Mutating a nanobody against Trichuris dynein light chain

The target is dynein light chain from Trichuris: MATSVAANELDTLSRQLSVQFRRNIRLITCETALEYCRRCIAVAADGLGEKKPLSEIAGMITCQMSELMGHSHWYCVFGKRYGSSITHEKGYYIFFEIDQFTVMVFRHTEDCEKSET

The starting nanobody, numbered sequentially rather than by an antibody scheme: QVQLQESGGGLVQAGSSLRLACAATGSTSSIRRMGWYRQAPGKQRGMVAIISNDGSTDYADSVKGRFTISRDNAKNTVYLQMNSLKPEDTATYYCHALTITRYGDNYIAVPYWGQGTQVTVSS

All structures and binding outcomes here are computed predictions, not measurements.

The first variant combines N106D and A109M in the binder's CDR3. N106 rests on target V77 and G79 and hydrogen-bonds to the R81 backbone, while A109 touches target A58 and pairs backbones with C76. The variant is predicted to lose much of its affinity and has no reliable pose. A charge beside V77 or crowding near A58 could be responsible. The start remains the working design.

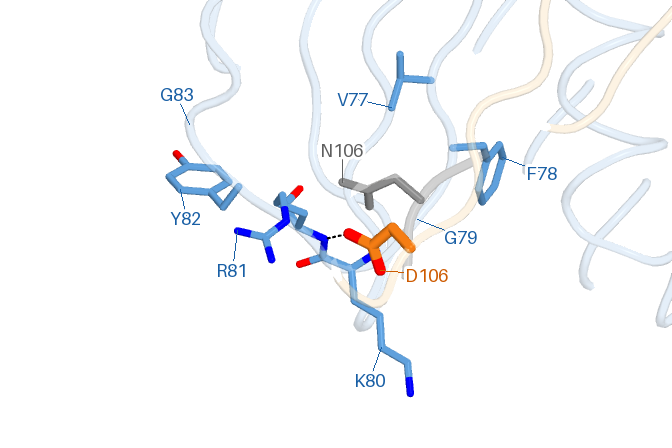
N106D near target V77, G79 and R81, with the old side chain gray, the new one orange and target residues blue. Throughout, dashed lines are the polar contacts of just the one model drawn; some don't hold up in repeat predictions, and the text doesn't count them.

Next come R33K in CDR1, where the arginine grazes target G59, M60 and C63, and Y103V in CDR3, where the tyrosine makes no lasting contact. In the model, the pair helps binding. Neither new residue holds on to the target, although binder P111 gains contact with target H73. The contacts don't really explain the gain, but both mutations enter the working design.

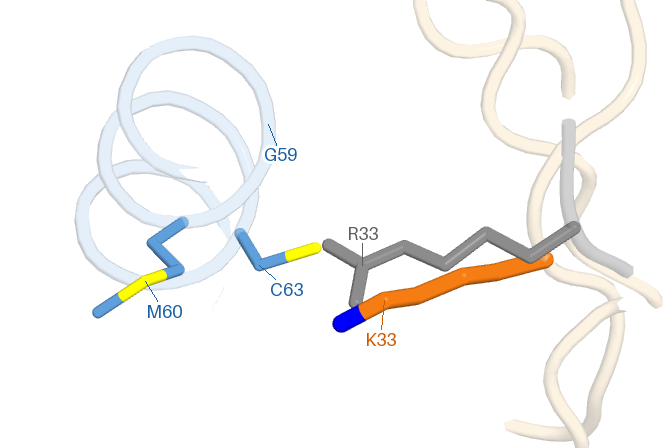
R33K beside target G59, M60 and C63.

D105S is paired with Y107L. Binder D105 brushes target F78, G79 and K80, while Y107 lies against L54 and S55 and shares a backbone hydrogen bond with F78. The predicted outcome is a large loss, with no dependable pose. Leucine keeps the backbone groups, but may not replace the ring's broad contact.

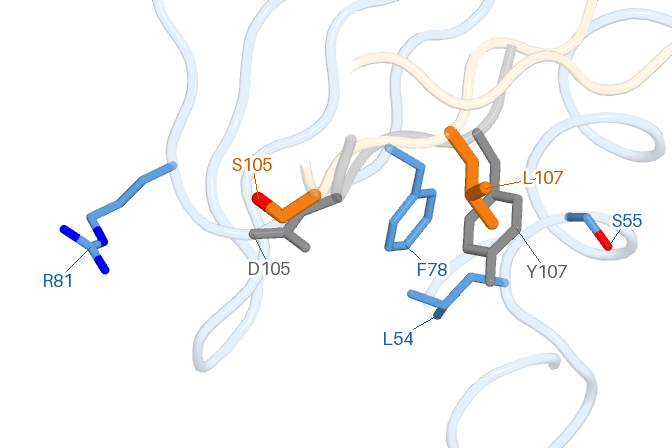
Y107L and D105S with target L54, S55, F78 and R81.

P111V changes a binder proline that sits against target H73, W74 and Y75. This variant loses predicted affinity, and its placement is uncertain. Proline's rigidity may help hold this version of the loop in shape, so it stays.

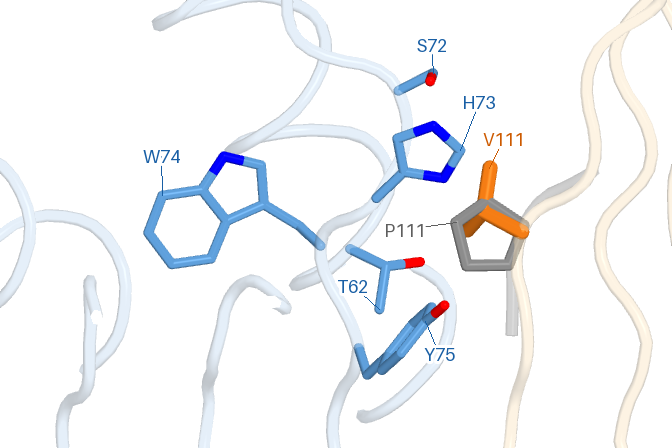
P111V laid onto the earlier design's pose, near target H73, W74 and Y75.

Y107R replaces the ring against target L54 and S55, and I108M changes the binder residue resting on target V77. Together they badly hurt modelled binding, leaving no trustworthy pose. Both swap a shaped side chain for a flexible one, which may loosen the fit.

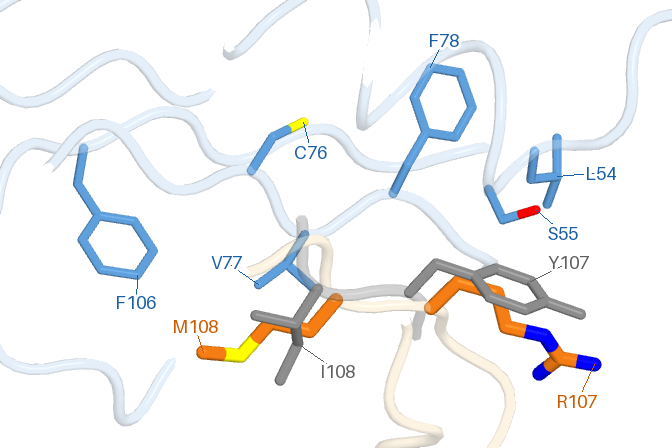
Y107R and I108M with target L54, S55, V77 and F78.

Y107R, at the same L54 and S55 contact, now comes with V110I, which enlarges the valine touching target Y75. The computed result is a large loss, without a settled pose. Arginine is common to both losses, and its charge plausibly suits the target's leucine poorly.

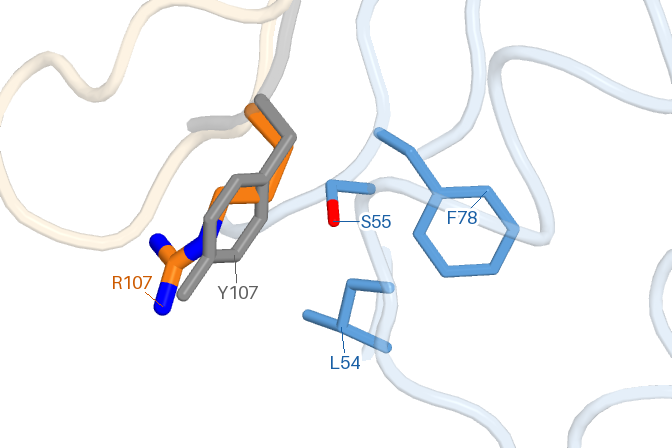
Y107R near target L54, S55 and F78.

Y107Q and I108L revisit the binder's contacts with target L54, S55 and V77. Predicted affinity drops sharply, and no convincing complex forms. Glutamine lacks the aromatic face, while leucine lacks the beta branching that favors an extended backbone. Either could matter.

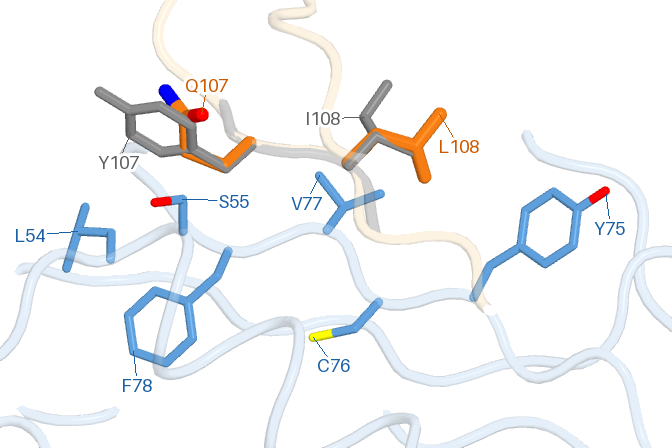
Y107Q and I108L with target L54, S55 and V77.

V110G strips away the side chain lying on target Y75. This hurts predicted binding. The glycine only skims target W74 and Y75, and the binder loses contacts from Y37 to target E67, Q44 to L68 and P111 to W74. In this background, valine seems to steady the surrounding interface, and it is retained.

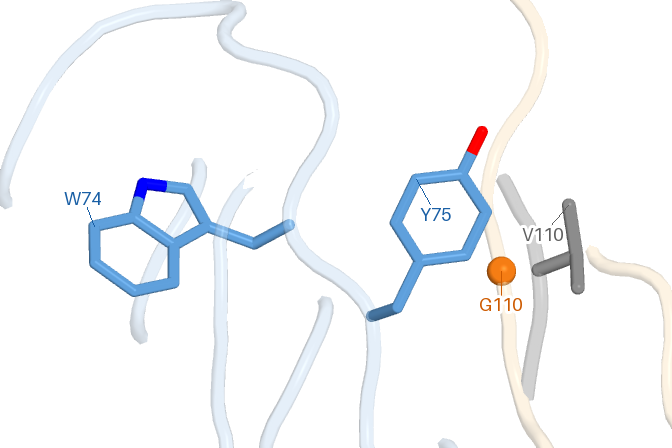
V110G beside target W74 and Y75.

Y107L is combined with A109G, changing the ring on target L54 and S55 and the methyl on target A58. The modelled outcome is a large loss, with no credible placement. Both mutations remove packing from residues whose backbones pair with the target strand, which may destabilize that pairing.

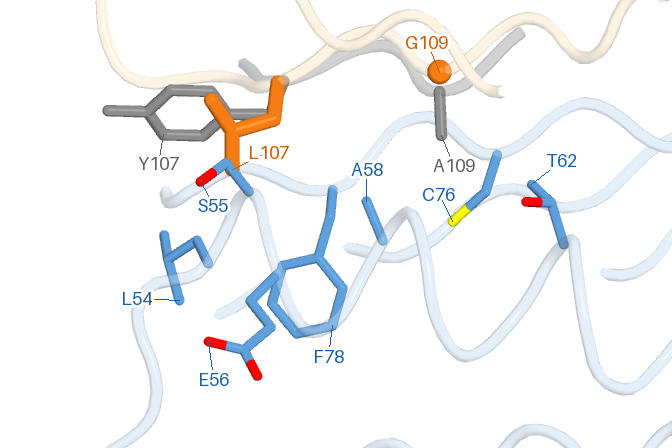
Y107L and A109G laid onto the earlier design's pose, near target L54, S55 and A58.

D105Y and I108M alter a light contact with target F78, G79 and K80 and a firmer one with V77. The variant is expected to lose much of its affinity, and its pose is unresolved. Tyrosine may be too bulky here, but I108M also appeared in an earlier loss, so the cause is ambiguous.

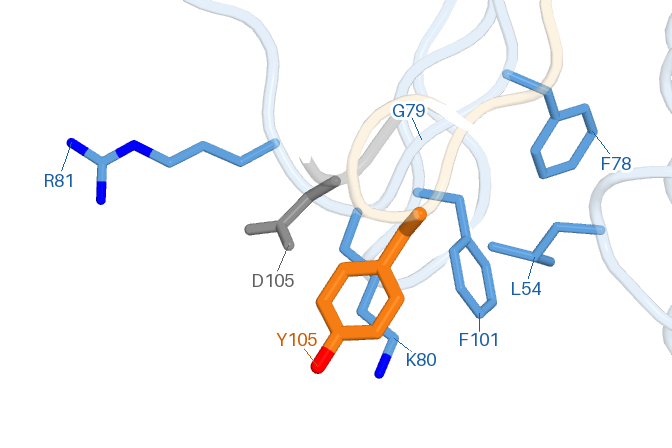
D105Y laid onto the earlier design's pose, near target F78, G79 and K80.

N106F is paired with P111V. The asparagine sits on target V77 and G79, and the proline on H73, W74 and Y75. The combination helps predicted binding and becomes the working design. Binder F106 spreads across target V77, F78, G79, T102 and M104. Binder V111 meets target T62, C63 and S66 and forms a backbone hydrogen bond with W74, plausibly using the amide hydrogen that proline lacks. Elsewhere, binder Y37 and A109 gain hydrogen bonds to target E67 and T62, and Y112 reaches H73, while Q44 loses its bond to L68. Since P111V alone was a loss, the ring's coverage of a largely nonpolar patch probably makes the difference, though N106F is never tested alone.

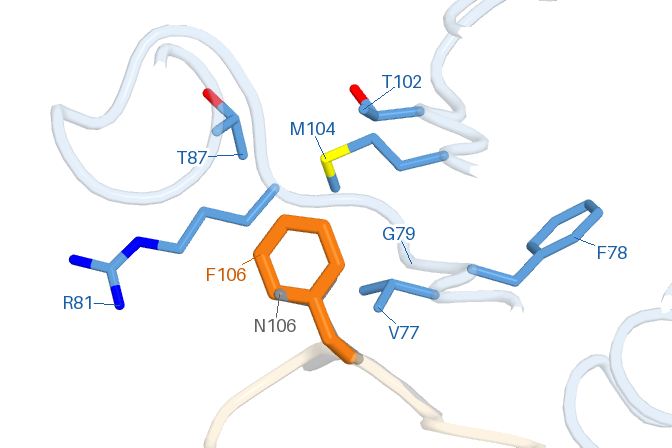
N106F with target V77, F78, G79, T102 and M104.

F106L shrinks that ring, and A109F enlarges the alanine that touches target A58 and hydrogen-bonds through its backbone to T62 and C76. The predicted result is a large loss, with no reliable pose. There may be too little room for phenylalanine between the target's helix and strand, and leucine may cover the V77 patch less well.

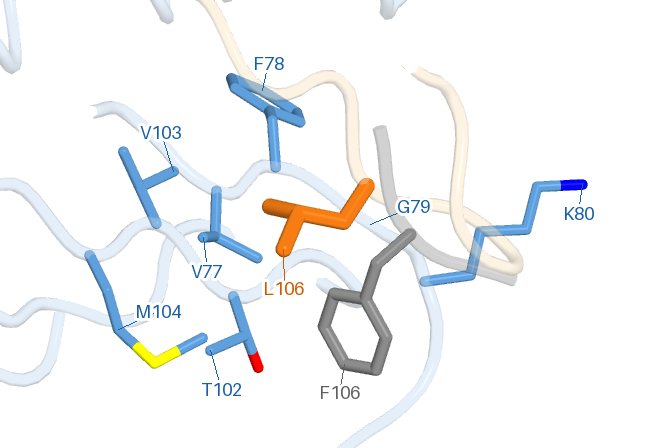
F106L laid onto the earlier design's pose, near target V77, G79 and M104.

V110G, removing the side chain on target Y75, is now tried between the new F106 and V111 in the same loop. The variant gains predicted affinity and is carried forward. Glycine only grazes target T62, W74 and Y75, but binder Y112 now lies against Y75 and hydrogen-bonds to it. The binder gives up contacts from F106 to target T102, A109 to T62 and W113 to S66. With the proline gone, glycine may let the loop settle so that Y112 takes over on Y75, which would explain why the same mutation fared differently before.

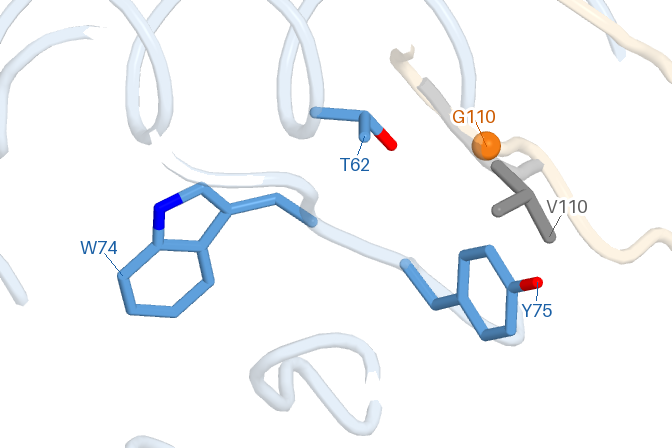
V110G with target T62, W74 and Y75.

F106E replaces the ring now touching target V77, G79, R81 and I86, while G110V restores valine at the light contact with T62, W74 and Y75. This severely hurts modelled binding and leaves the pose uncertain. Reversing the glycine gain should cost something, and glutamate probably suits the nonpolar patch poorly despite R81 nearby.

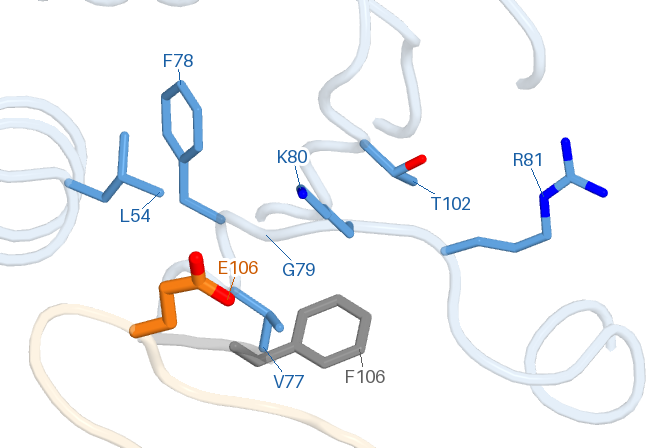
F106E near target V77, G79 and R81.

G110Y puts a ring where glycine skims target T62, W74 and Y75. The computed outcome is a large loss. The tyrosine does reach target Y75 and H108, and binder A109 and W113 gain contacts with T62 and S72. However, binder R45 loses target H71 and Y112 loses H73, suggesting that the added bulk displaces more useful interactions.

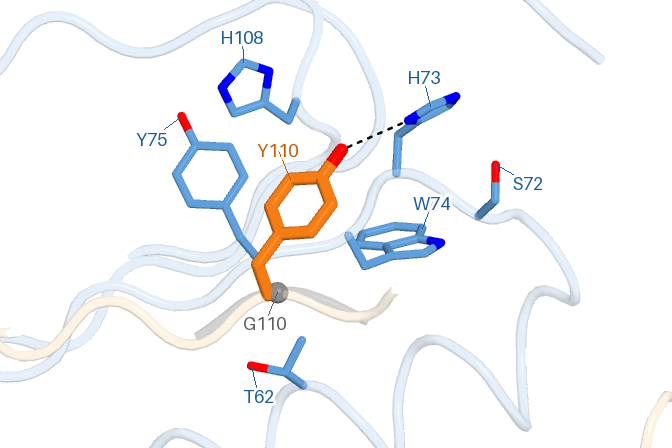
G110Y with target H73, Y75 and H108.

L98T and D105G change a CDR3 leucine resting on target G59 and C63 and the aspartate brushing F78, G79 and K80. The variant is predicted to bind far more weakly. T98 only grazes target C63, G105 stays in loose contact, and binder R45 and V111 lose target H71 and S66. Reduced packing on the helix is a likely cause, though a floppier loop could contribute.

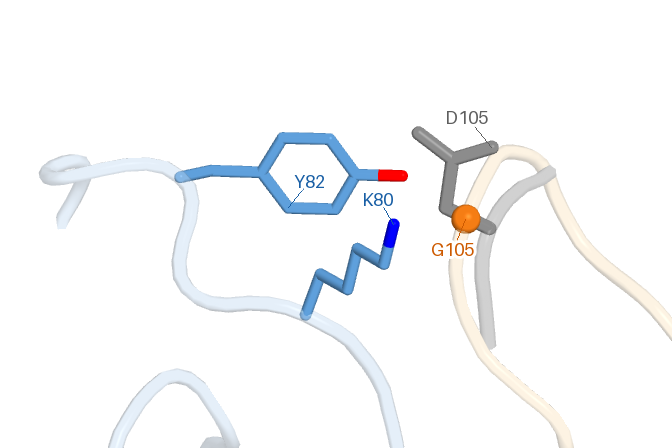
D105G beside target K80 and Y82.

The best design overall carries R33K, Y103V, N106F, V110G and P111V. It is predicted to bind far better than the start, with moderate confidence in its interface: QVQLQESGGGLVQAGSSLRLACAATGSTSSIRKMGWYRQAPGKQRGMVAIISNDGSTDYADSVKGRFTISRDNAKNTVYLQMNSLKPEDTATYYCHALTITRVGDFYIAGVYWGQGTQVTVSS

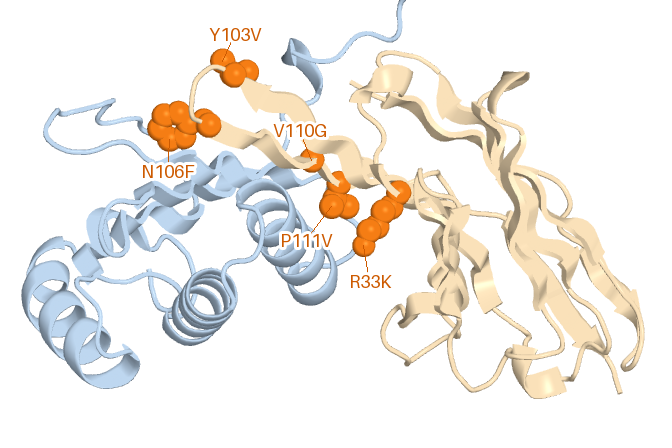
The whole final complex, target pale blue and binder pale orange, with side chains that differ from the start as orange spheres.

For this target, the predictions favor a CDR3 that runs along the W74 to F78 strand, with binder Y107, A109 and V111 pairing backbones with target F78, C76 and W74. Its side chains should also cover the neighboring helix: an aromatic at 107 for target L54 and S55, a small alanine at 109 for A58, and aliphatic L98, I100 and V111 along S55 to S66. On the strand, they favor phenylalanine at 106 and isoleucine at 108 over target V77, with Y112 on H73 and Y75. Binder framework residues Y37, R45 and W113 add hydrogen bonds around target S66, E67 and H71.

Glycine at 110 is favored only once F106 and V111 are present, and valine at 111 only alongside F106. The models argue against acids at 106, bulk at 109 or 110, shortening L98 and replacing Y107. Apart from tyrosine at 110, those warnings come from paired mutations, so the individual blame remains an inference.